Engineer: The target is the TfoX C-terminal domain-containing protein from Enterococcus rivorum.

Target sequence: MKIEDVDGIGKVSSGKLKKVGIHTAEKLDEVGSKAAFLLVFENVDKSACLSFLYSLEAGCRRMRTVQLPLETKKDLQKFYKSLK

Starting antibody Fv, with heavy (HC) and light (LC) chains each numbered sequentially: VH: QVQLQQSDAELVKPGASVKISCKASGYTDTDFYMHWAKQKPEQGLEWIGYINPEDGETKYNEKFKGKATLTADKSSSTAYMQLNSLTSEDSAVYFCKRGAFGHWGQGTTLTVSS VL: DIQMTQSPASLSVSVGETVTITCRASENVGIRFAWYQQKQGKSPQLLVYAADKLADGVPSRFSGSGSGTQYSLKINSLQSEDFGSYYCQHSRRGALTFGGGTRLEIK

The two are predicted to dock like this:
Amino acid sequence: MKIEDVDGIGKVSSGKLKKVGIHTAEKLDEVGSKAAFLLVFENVDKSACLSFLYSLEAGCRRMRTVQLPLETKKDLQKFYKSLK
Amino acid sequence: QVQLQQSDAELVKPGASVKISCKASGYTDTDFYMHWAKQKPEQGLEWIGYINPEDGETKYNEKFKGKATLTADKSSSTAYMQLNSLTSEDSAVYFCKRGAFGHWGQGTTLTVSS
Amino acid sequence: DIQMTQSPASLSVSVGETVTITCRASENVGIRFAWYQQKQGKSPQLLVYAADKLADGVPSRFSGSGSGTQYSLKINSLQSEDFGSYYCQHSRRGALTFGGGTRLEIK
């Protein structure tokens, strides 16, 4: 499945993911949300935000961001804060 | 695939300045931060700094502030590193590097000789 | 600044052996960590990013592990093409810091 067809991953987000070598949903699953975020953050966009990280995890789980468990959001937020 | 082509080796006198180029060839993407690193013969790698070619934002290793100046030309997909007030300690191979986890240029050898 | 200690500095091993190279950071660097291979006369090549993710095209006999302050690169069943130098890197606080390197020689 092409990365631009993943629900919750918009045109801008899919463009950045492709730039860092993530062209498919299967590749995103293999890389994982935190590592995919890190590739974008470190290579192309240090302004990448927490909502983008949530959309990557939700994409991996094939759900909407509002459906992410609270514990998962807290873990992602902790990771995000560690990059600051 | 993007390839990074660096300028040719340089032989220069102490006190001179040099400008090393790094051109993205084939396909250009100005979103990637361009990093620079120094490697002396039989020694490790030392980070110099980066530039964001999109907006010109830079960050330097404190050791290279005043020594190195990073610039970029978006229209030519080329990043530059100028090294000033050269001494024999500046003799090294210098690499450009696309992003923190990206591809490296082939390296540019700088020899500073009196 | 965050110091990076890489060990061993050199290692002489036979084809088929398993090798482990380690790096220790003076502070927690999380998954902002990578490994590179550099063959003589060539540029470094990415092996591992985000501490444990194998770069595309890298053989599965390579693996990265670690978190916090201690990281390892493991090479199972060493091949003759694996000799060269290896460097760790962290990117904590937007700066890149490289380990001192490990020269891997085939016995």

Analyst: All structures and outcomes here are computed predictions rather than measurements.

Engineer: Is LC G94R a gain or a loss for binding?

Analyst: A predicted loss. Gly94 in CDR-L3 only grazes target Lys46. Arginine lies against that lysine and hydrogen-bonds to the target's Phe41 backbone, while Lys46 trades its contact with HC Tyr50 for a salt bridge to HC Glu57. Placing another positive charge beside Lys46 may outweigh the new bonds. Glycine stays.

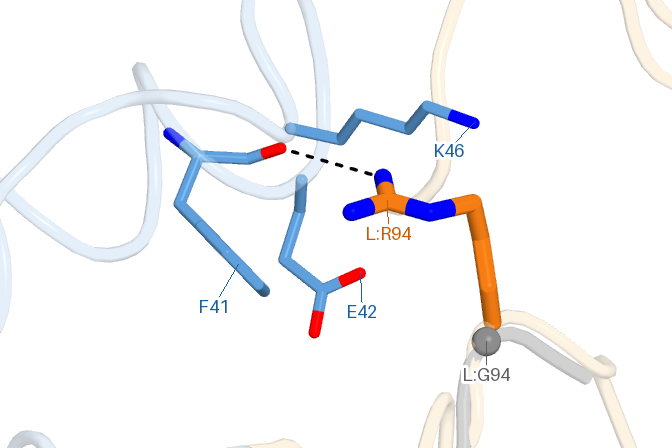
LC G94R near target Phe41, Glu42 and Lys46, with the old side chain gray, the new one orange and target residues blue. These views use one predicted model apiece and draw its polar contacts as dashes; the description keeps to bonds found in a majority of the models.

Engineer: Does HC D29F weaken or strengthen the grip?

Analyst: It strengthens the modelled grip and enters the working design. Asp29 in CDR-H1 forms a salt bridge with target Lys19, whereas phenylalanine makes no lasting target contact. HC Asp31 also loses touch with target Val44. The contacts don't explain the gain, though Asp31 still pairs with Lys19, perhaps making Asp29 dispensable.

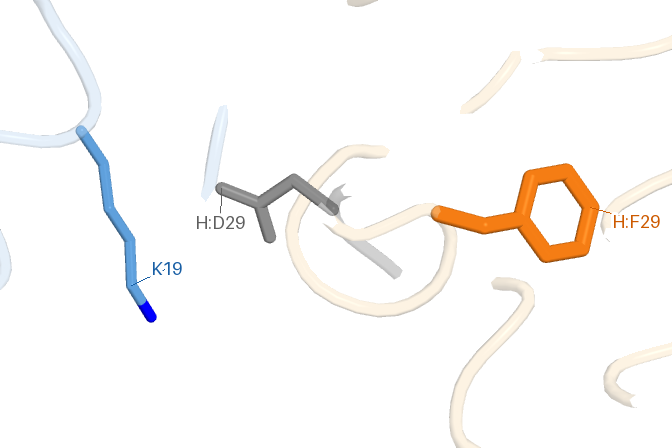
HC D29F with target Lys19.

Engineer: If we swap in HC Y33Q, does the binder hold on any differently?

Analyst: Yes, it is predicted to hold far less well. Tyr33 in CDR-H1 lies along target Asn43, Val44, Asp45 and Lys46, with a backbone-to-backbone hydrogen bond to Asn43 and a hydrogen bond to the Lys46 backbone. Glutamine merely brushes this stretch, and HC Tyr50 loses Lys46 too. The broad ring probably anchors the target loop in a way a flexible amide cannot, so we keep it.

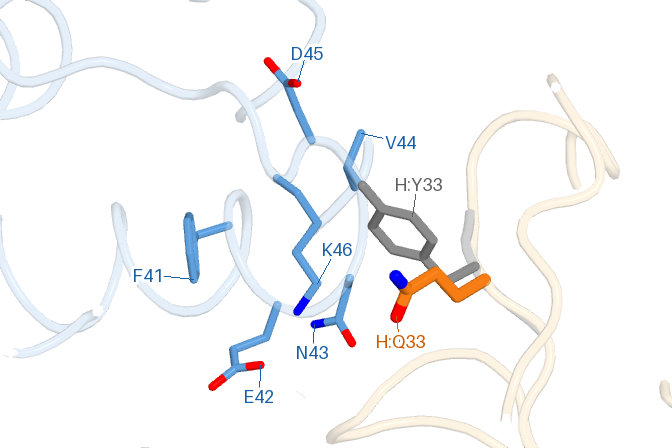
HC Y33Q beside target residues Phe41 through Lys46.

Engineer: Is the LC G94F mutant predicted to be the better binder?

Analyst: No, it is predicted to be comparable. Where glycine has no steady contact, phenylalanine rests against target Phe41 and Lys46. That lysine again pairs with HC Glu57, and now hydrogen-bonds to HC Tyr50 instead of packing against it. An uncharged ring seems better tolerated here than arginine, but the extra contact brings no advantage, and Gly94 remains.

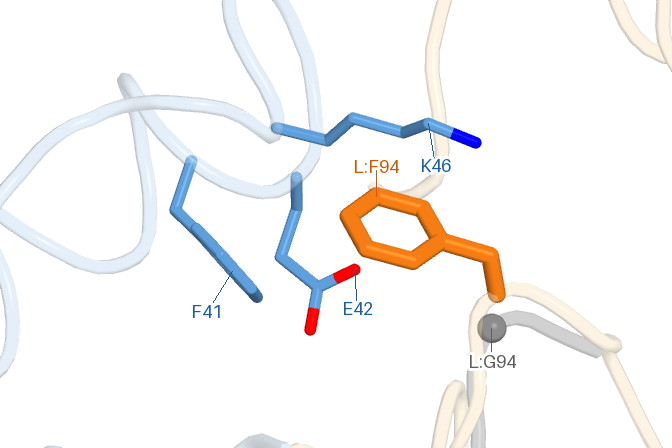
LC G94F near target Phe41, Glu42 and Lys46.

Engineer: Would you call HC F101K a gain or a loss?

Analyst: A large predicted loss. Phe101 in CDR-H3 sits against Leu38 and Glu42 on a target helix, and its backbone hydrogen-bonds to target Asn43. Lysine keeps that bond and forms a salt bridge with Glu42, but gives up Leu38, while LC Arg32 loses its own bridge to Glu42. A charge is probably a poor substitute for nonpolar packing here. We leave it out.

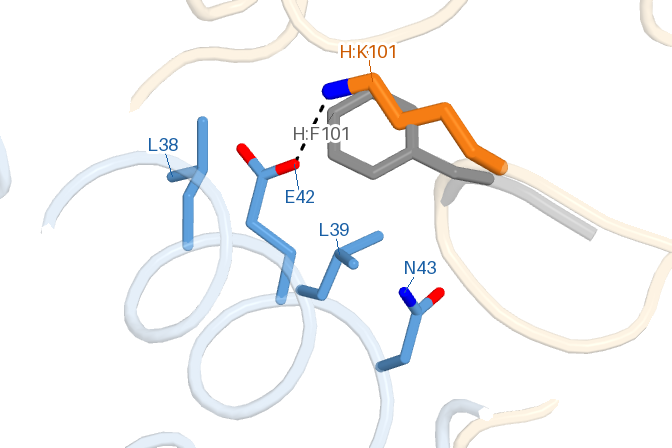
HC F101K against target Leu38, Leu39, Glu42 and Asn43.

Engineer: Does HC A100H tighten or loosen the grip?

Analyst: It loosens the predicted grip greatly, so alanine stays. Ala100 in CDR-H3 touches target Glu42 and hydrogen-bonds through its backbone to target Asn43. Histidine preserves both and adds a hydrogen bond to Glu42. The contacts alone don't account for the drop; the ring may be too bulky where the loop runs so close to the target.

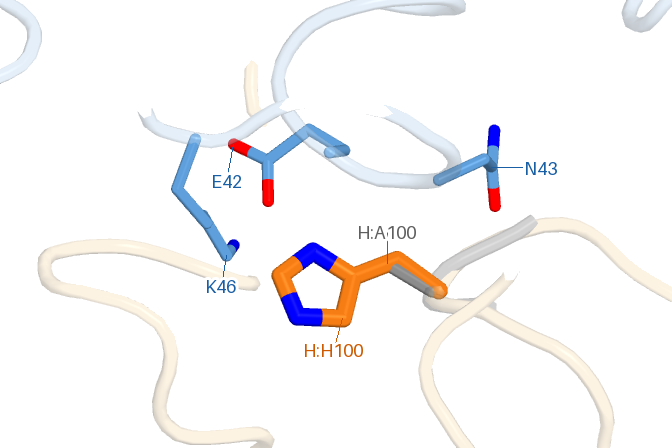
HC A100H near target Glu42, Asn43 and Lys46.

Engineer: With LC R92N swapped in, does the hold change?

Analyst: Not really; the predicted hold is much as before. Arg92 in CDR-L3 hydrogen-bonds to the backbone of target Ser82, which the shorter asparagine does not. LC Arg32 picks up Ser82 while letting go of target Glu42 and the Leu83 backbone, and LC Arg93 bonds to the target's Lys84 backbone. The neighbors may be compensating. The working design retains Arg92.

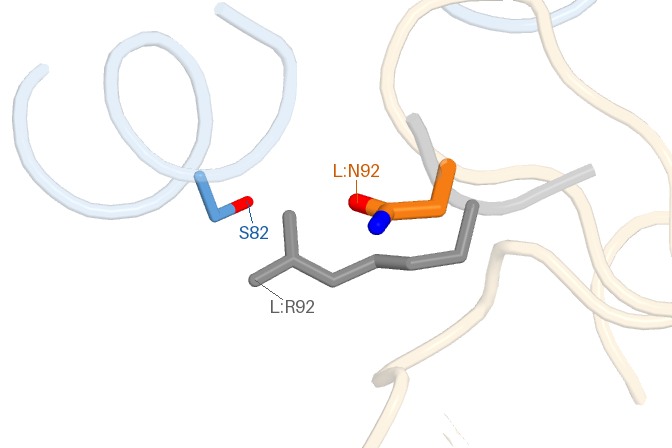
LC R92N with target Ser82.

Engineer: Is LC I31F predicted to bind better?

Analyst: No, about equally. Ile31 in CDR-L1 nestles against target Lys34, Leu38 and Phe79. Phenylalanine keeps only Phe79, and Leu38 also loses contact with HC Phe101 and LC Arg32, the latter gaining target Phe41. The contacts don't show why those losses cost so little, although either side chain is hydrophobic enough to suit Phe79. Isoleucine stays.

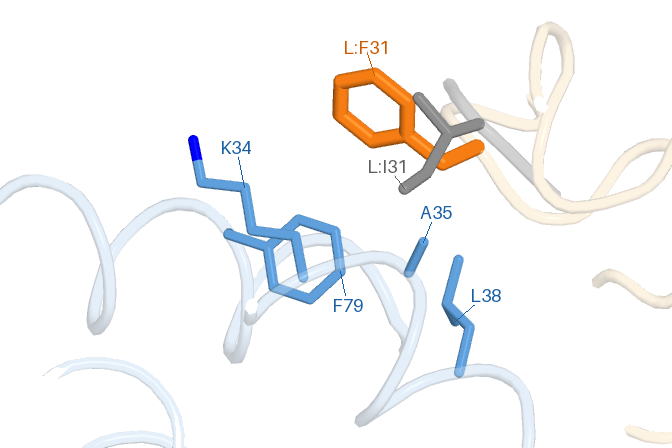
LC I31F among target Lys34, Ala35, Leu38 and Phe79.

Engineer: Does HC F101I count as a gain or a loss?

Analyst: A predicted gain, and we carry it forward. Isoleucine preserves phenylalanine's contacts with target Leu38 and Glu42 and the backbone bond to Asn43, and it also touches target Leu39. A branched aliphatic side chain plausibly fits the adjacent leucines better than a flat ring. LC Arg32 also no longer sits near the like charge of target Lys46, which may help.

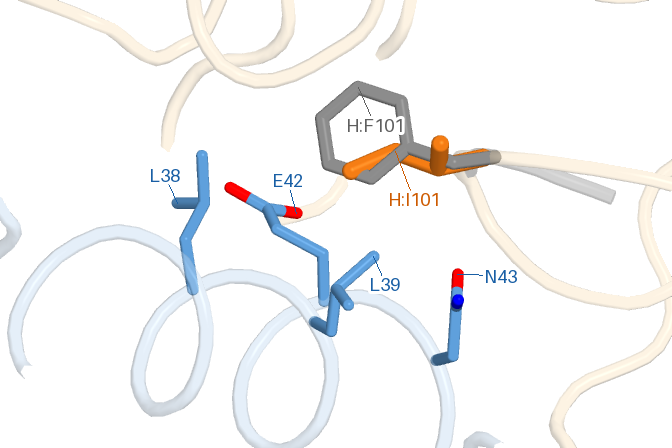
HC F101I against target Leu38, Leu39, Glu42 and Asn43.

Engineer: Does HC F32I weaken or strengthen the hold?

Analyst: Neither; the modelled hold is essentially unchanged. Phe32 in CDR-H1 spans target Lys19, Asn43 and Val44. The smaller isoleucine touches only Asn43, while HC Tyr33 gains contact with target Glu42. The ring's wider reach seems dispensable, but with nothing gained overall, we keep Phe32.

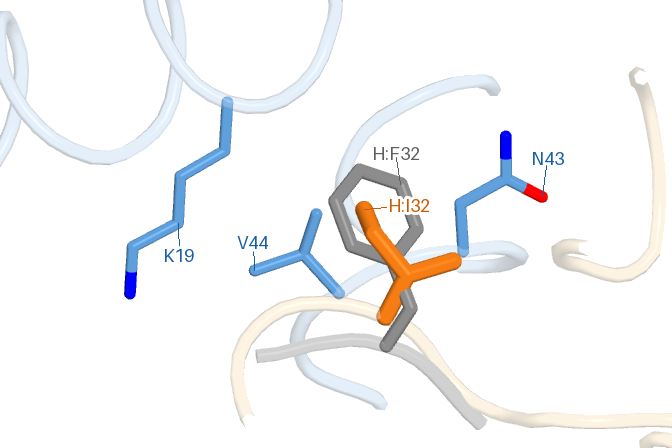
HC F32I near target Lys19, Asn43 and Val44.

Engineer: If we put in LC A50W, does the binder hold on differently?

Analyst: Yes, far worse in the prediction. Ala50 in CDR-L2 sits directly against Ala35 on the target helix. With tryptophan, the complex cannot be placed reliably, so its contacts are unknown. Two alanines meeting suggests a close approach with little room for an indole ring. The replacement is dropped.

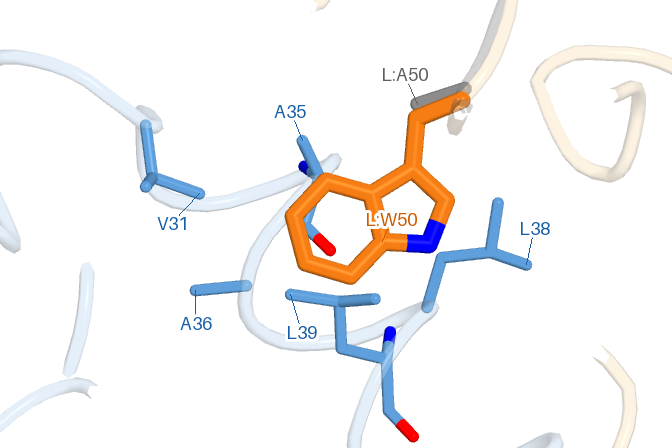
LC A50W laid onto the earlier design's pose, near target Val31, Ala35, Leu38 and Leu39.

Engineer: Is HC G99H predicted to be the better binder?

Analyst: No, it is predicted to be much worse. Gly99 in CDR-H3 just skims target Glu42 and Asn43. Histidine presses against both, hydrogen-bonding to Glu42 and, through its backbone, to Asn43. But HC Ala100 loses its packing against Glu42, and HC Ile101 against both Glu42 and target Leu38. The added side chain seems to displace its neighbors, so glycine stays.

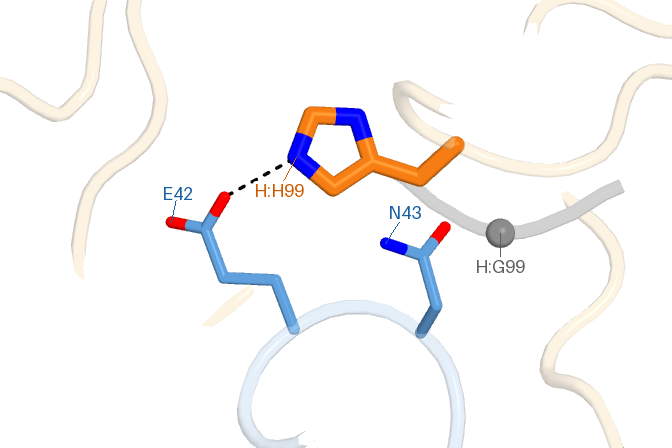
HC G99H beside target Glu42 and Asn43.

Engineer: And HC G99N, gain or loss?

Analyst: A large predicted loss. Asparagine is smaller than histidine, yet this mutant has no dependable modelled arrangement from which to read contacts. Taken together, these replacements suggest that the loop needs glycine's minimal size or backbone freedom beside target Glu42 and Asn43. We keep Gly99.

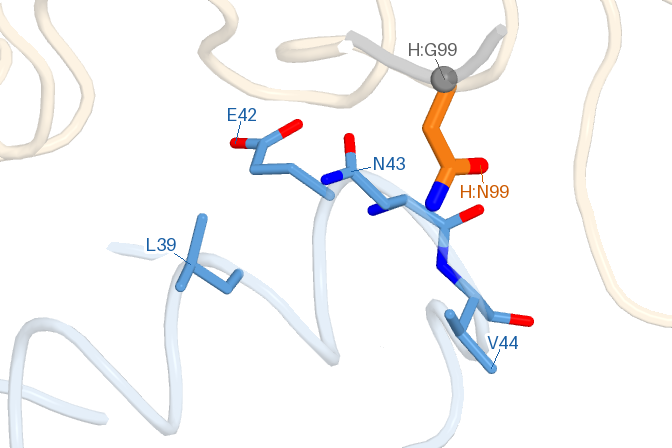
HC G99N laid onto the earlier design's pose, near target Leu39, Glu42, Asn43 and Val44.

Engineer: Does HC I101Y strengthen or weaken the grip?

Analyst: It weakens the predicted grip. Tyrosine keeps target Leu38, Glu42 and the backbone bond to Asn43, but misses Leu39, just as phenylalanine does. That supports the idea that shape matters here as well as hydrophobicity. Ile101 remains.

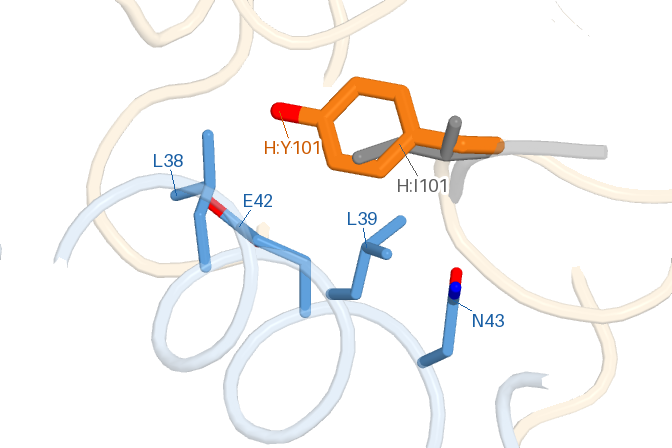
HC I101Y against target Leu38, Leu39, Glu42 and Asn43.

Engineer: If we swap in LC R32Q, is the hold any different?

Analyst: Yes, it is predicted to hold better, and we adopt it. In the working design, Arg32 in CDR-L1 only leans on target Leu83, without its earlier salt bridge to target Glu42. Glutamine keeps Leu83 and hydrogen-bonds to Glu42, while LC Arg92 regains its bond to the target's Ser82 backbone. The shorter, neutral amide may fit between Glu42 and Leu83 more readily.

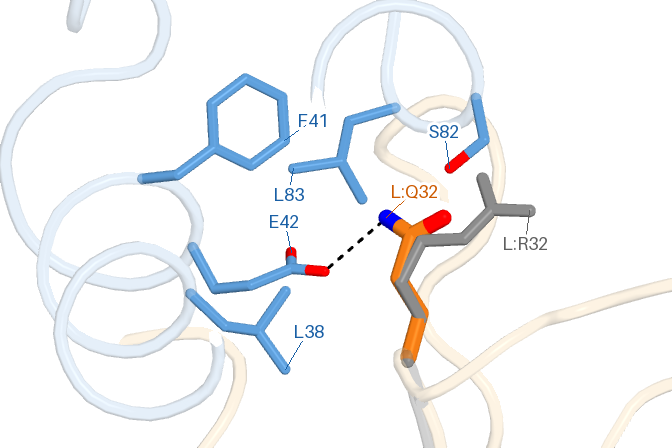
LC R32Q among target Leu38, Phe41, Glu42, Ser82 and Leu83.

Engineer: Which design comes out best overall?

Analyst: The one combining HC D29F, HC F101I and LC R32Q. It is predicted to bind far better than the start, with a confidently modelled interface.

Its sequence: VH: QVQLQQSDAELVKPGASVKISCKASGYTFTDFYMHWAKQKPEQGLEWIGYINPEDGETKYNEKFKGKATLTADKSSSTAYMQLNSLTSEDSAVYFCKRGAIGHWGQGTTLTVSS VL: DIQMTQSPASLSVSVGETVTITCRASENVGIQFAWYQQKQGKSPQLLVYAADKLADGVPSRFSGSGSGTQYSLKINSLQSEDFGSYYCQHSRRGALTFGGGTRLEIK

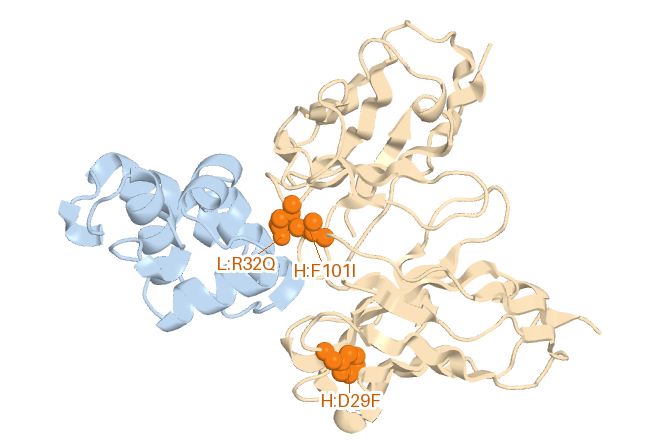
The whole final complex, with the target pale blue, the binder pale orange and side chains that differ from the start as orange spheres.

Engineer: What does this target want from a binder?

Analyst: The predictions favor a close fit around target Leu38 through Lys46. That means the aromatic HC Tyr33 along Asn43 to Lys46, branched and nonpolar HC Ile101 on Leu38 and Leu39, and neutral LC Gln32 bonding to Glu42. They favor small residues at HC Gly99, HC Ala100 and LC Ala50, and phenylalanine over aspartate at HC 29, for unclear reasons. HC 32, LC 31 and LC 92 tolerate the replacements tried.

They disfavor bulk at those small positions, glutamine at HC 33, lysine or aromatic rings at HC 101, and arginine at LC 94 beside target Lys46. A new hydrogen bond or salt bridge to target Glu42 does not by itself improve predicted binding; the side chain apparently has to fit the space as well.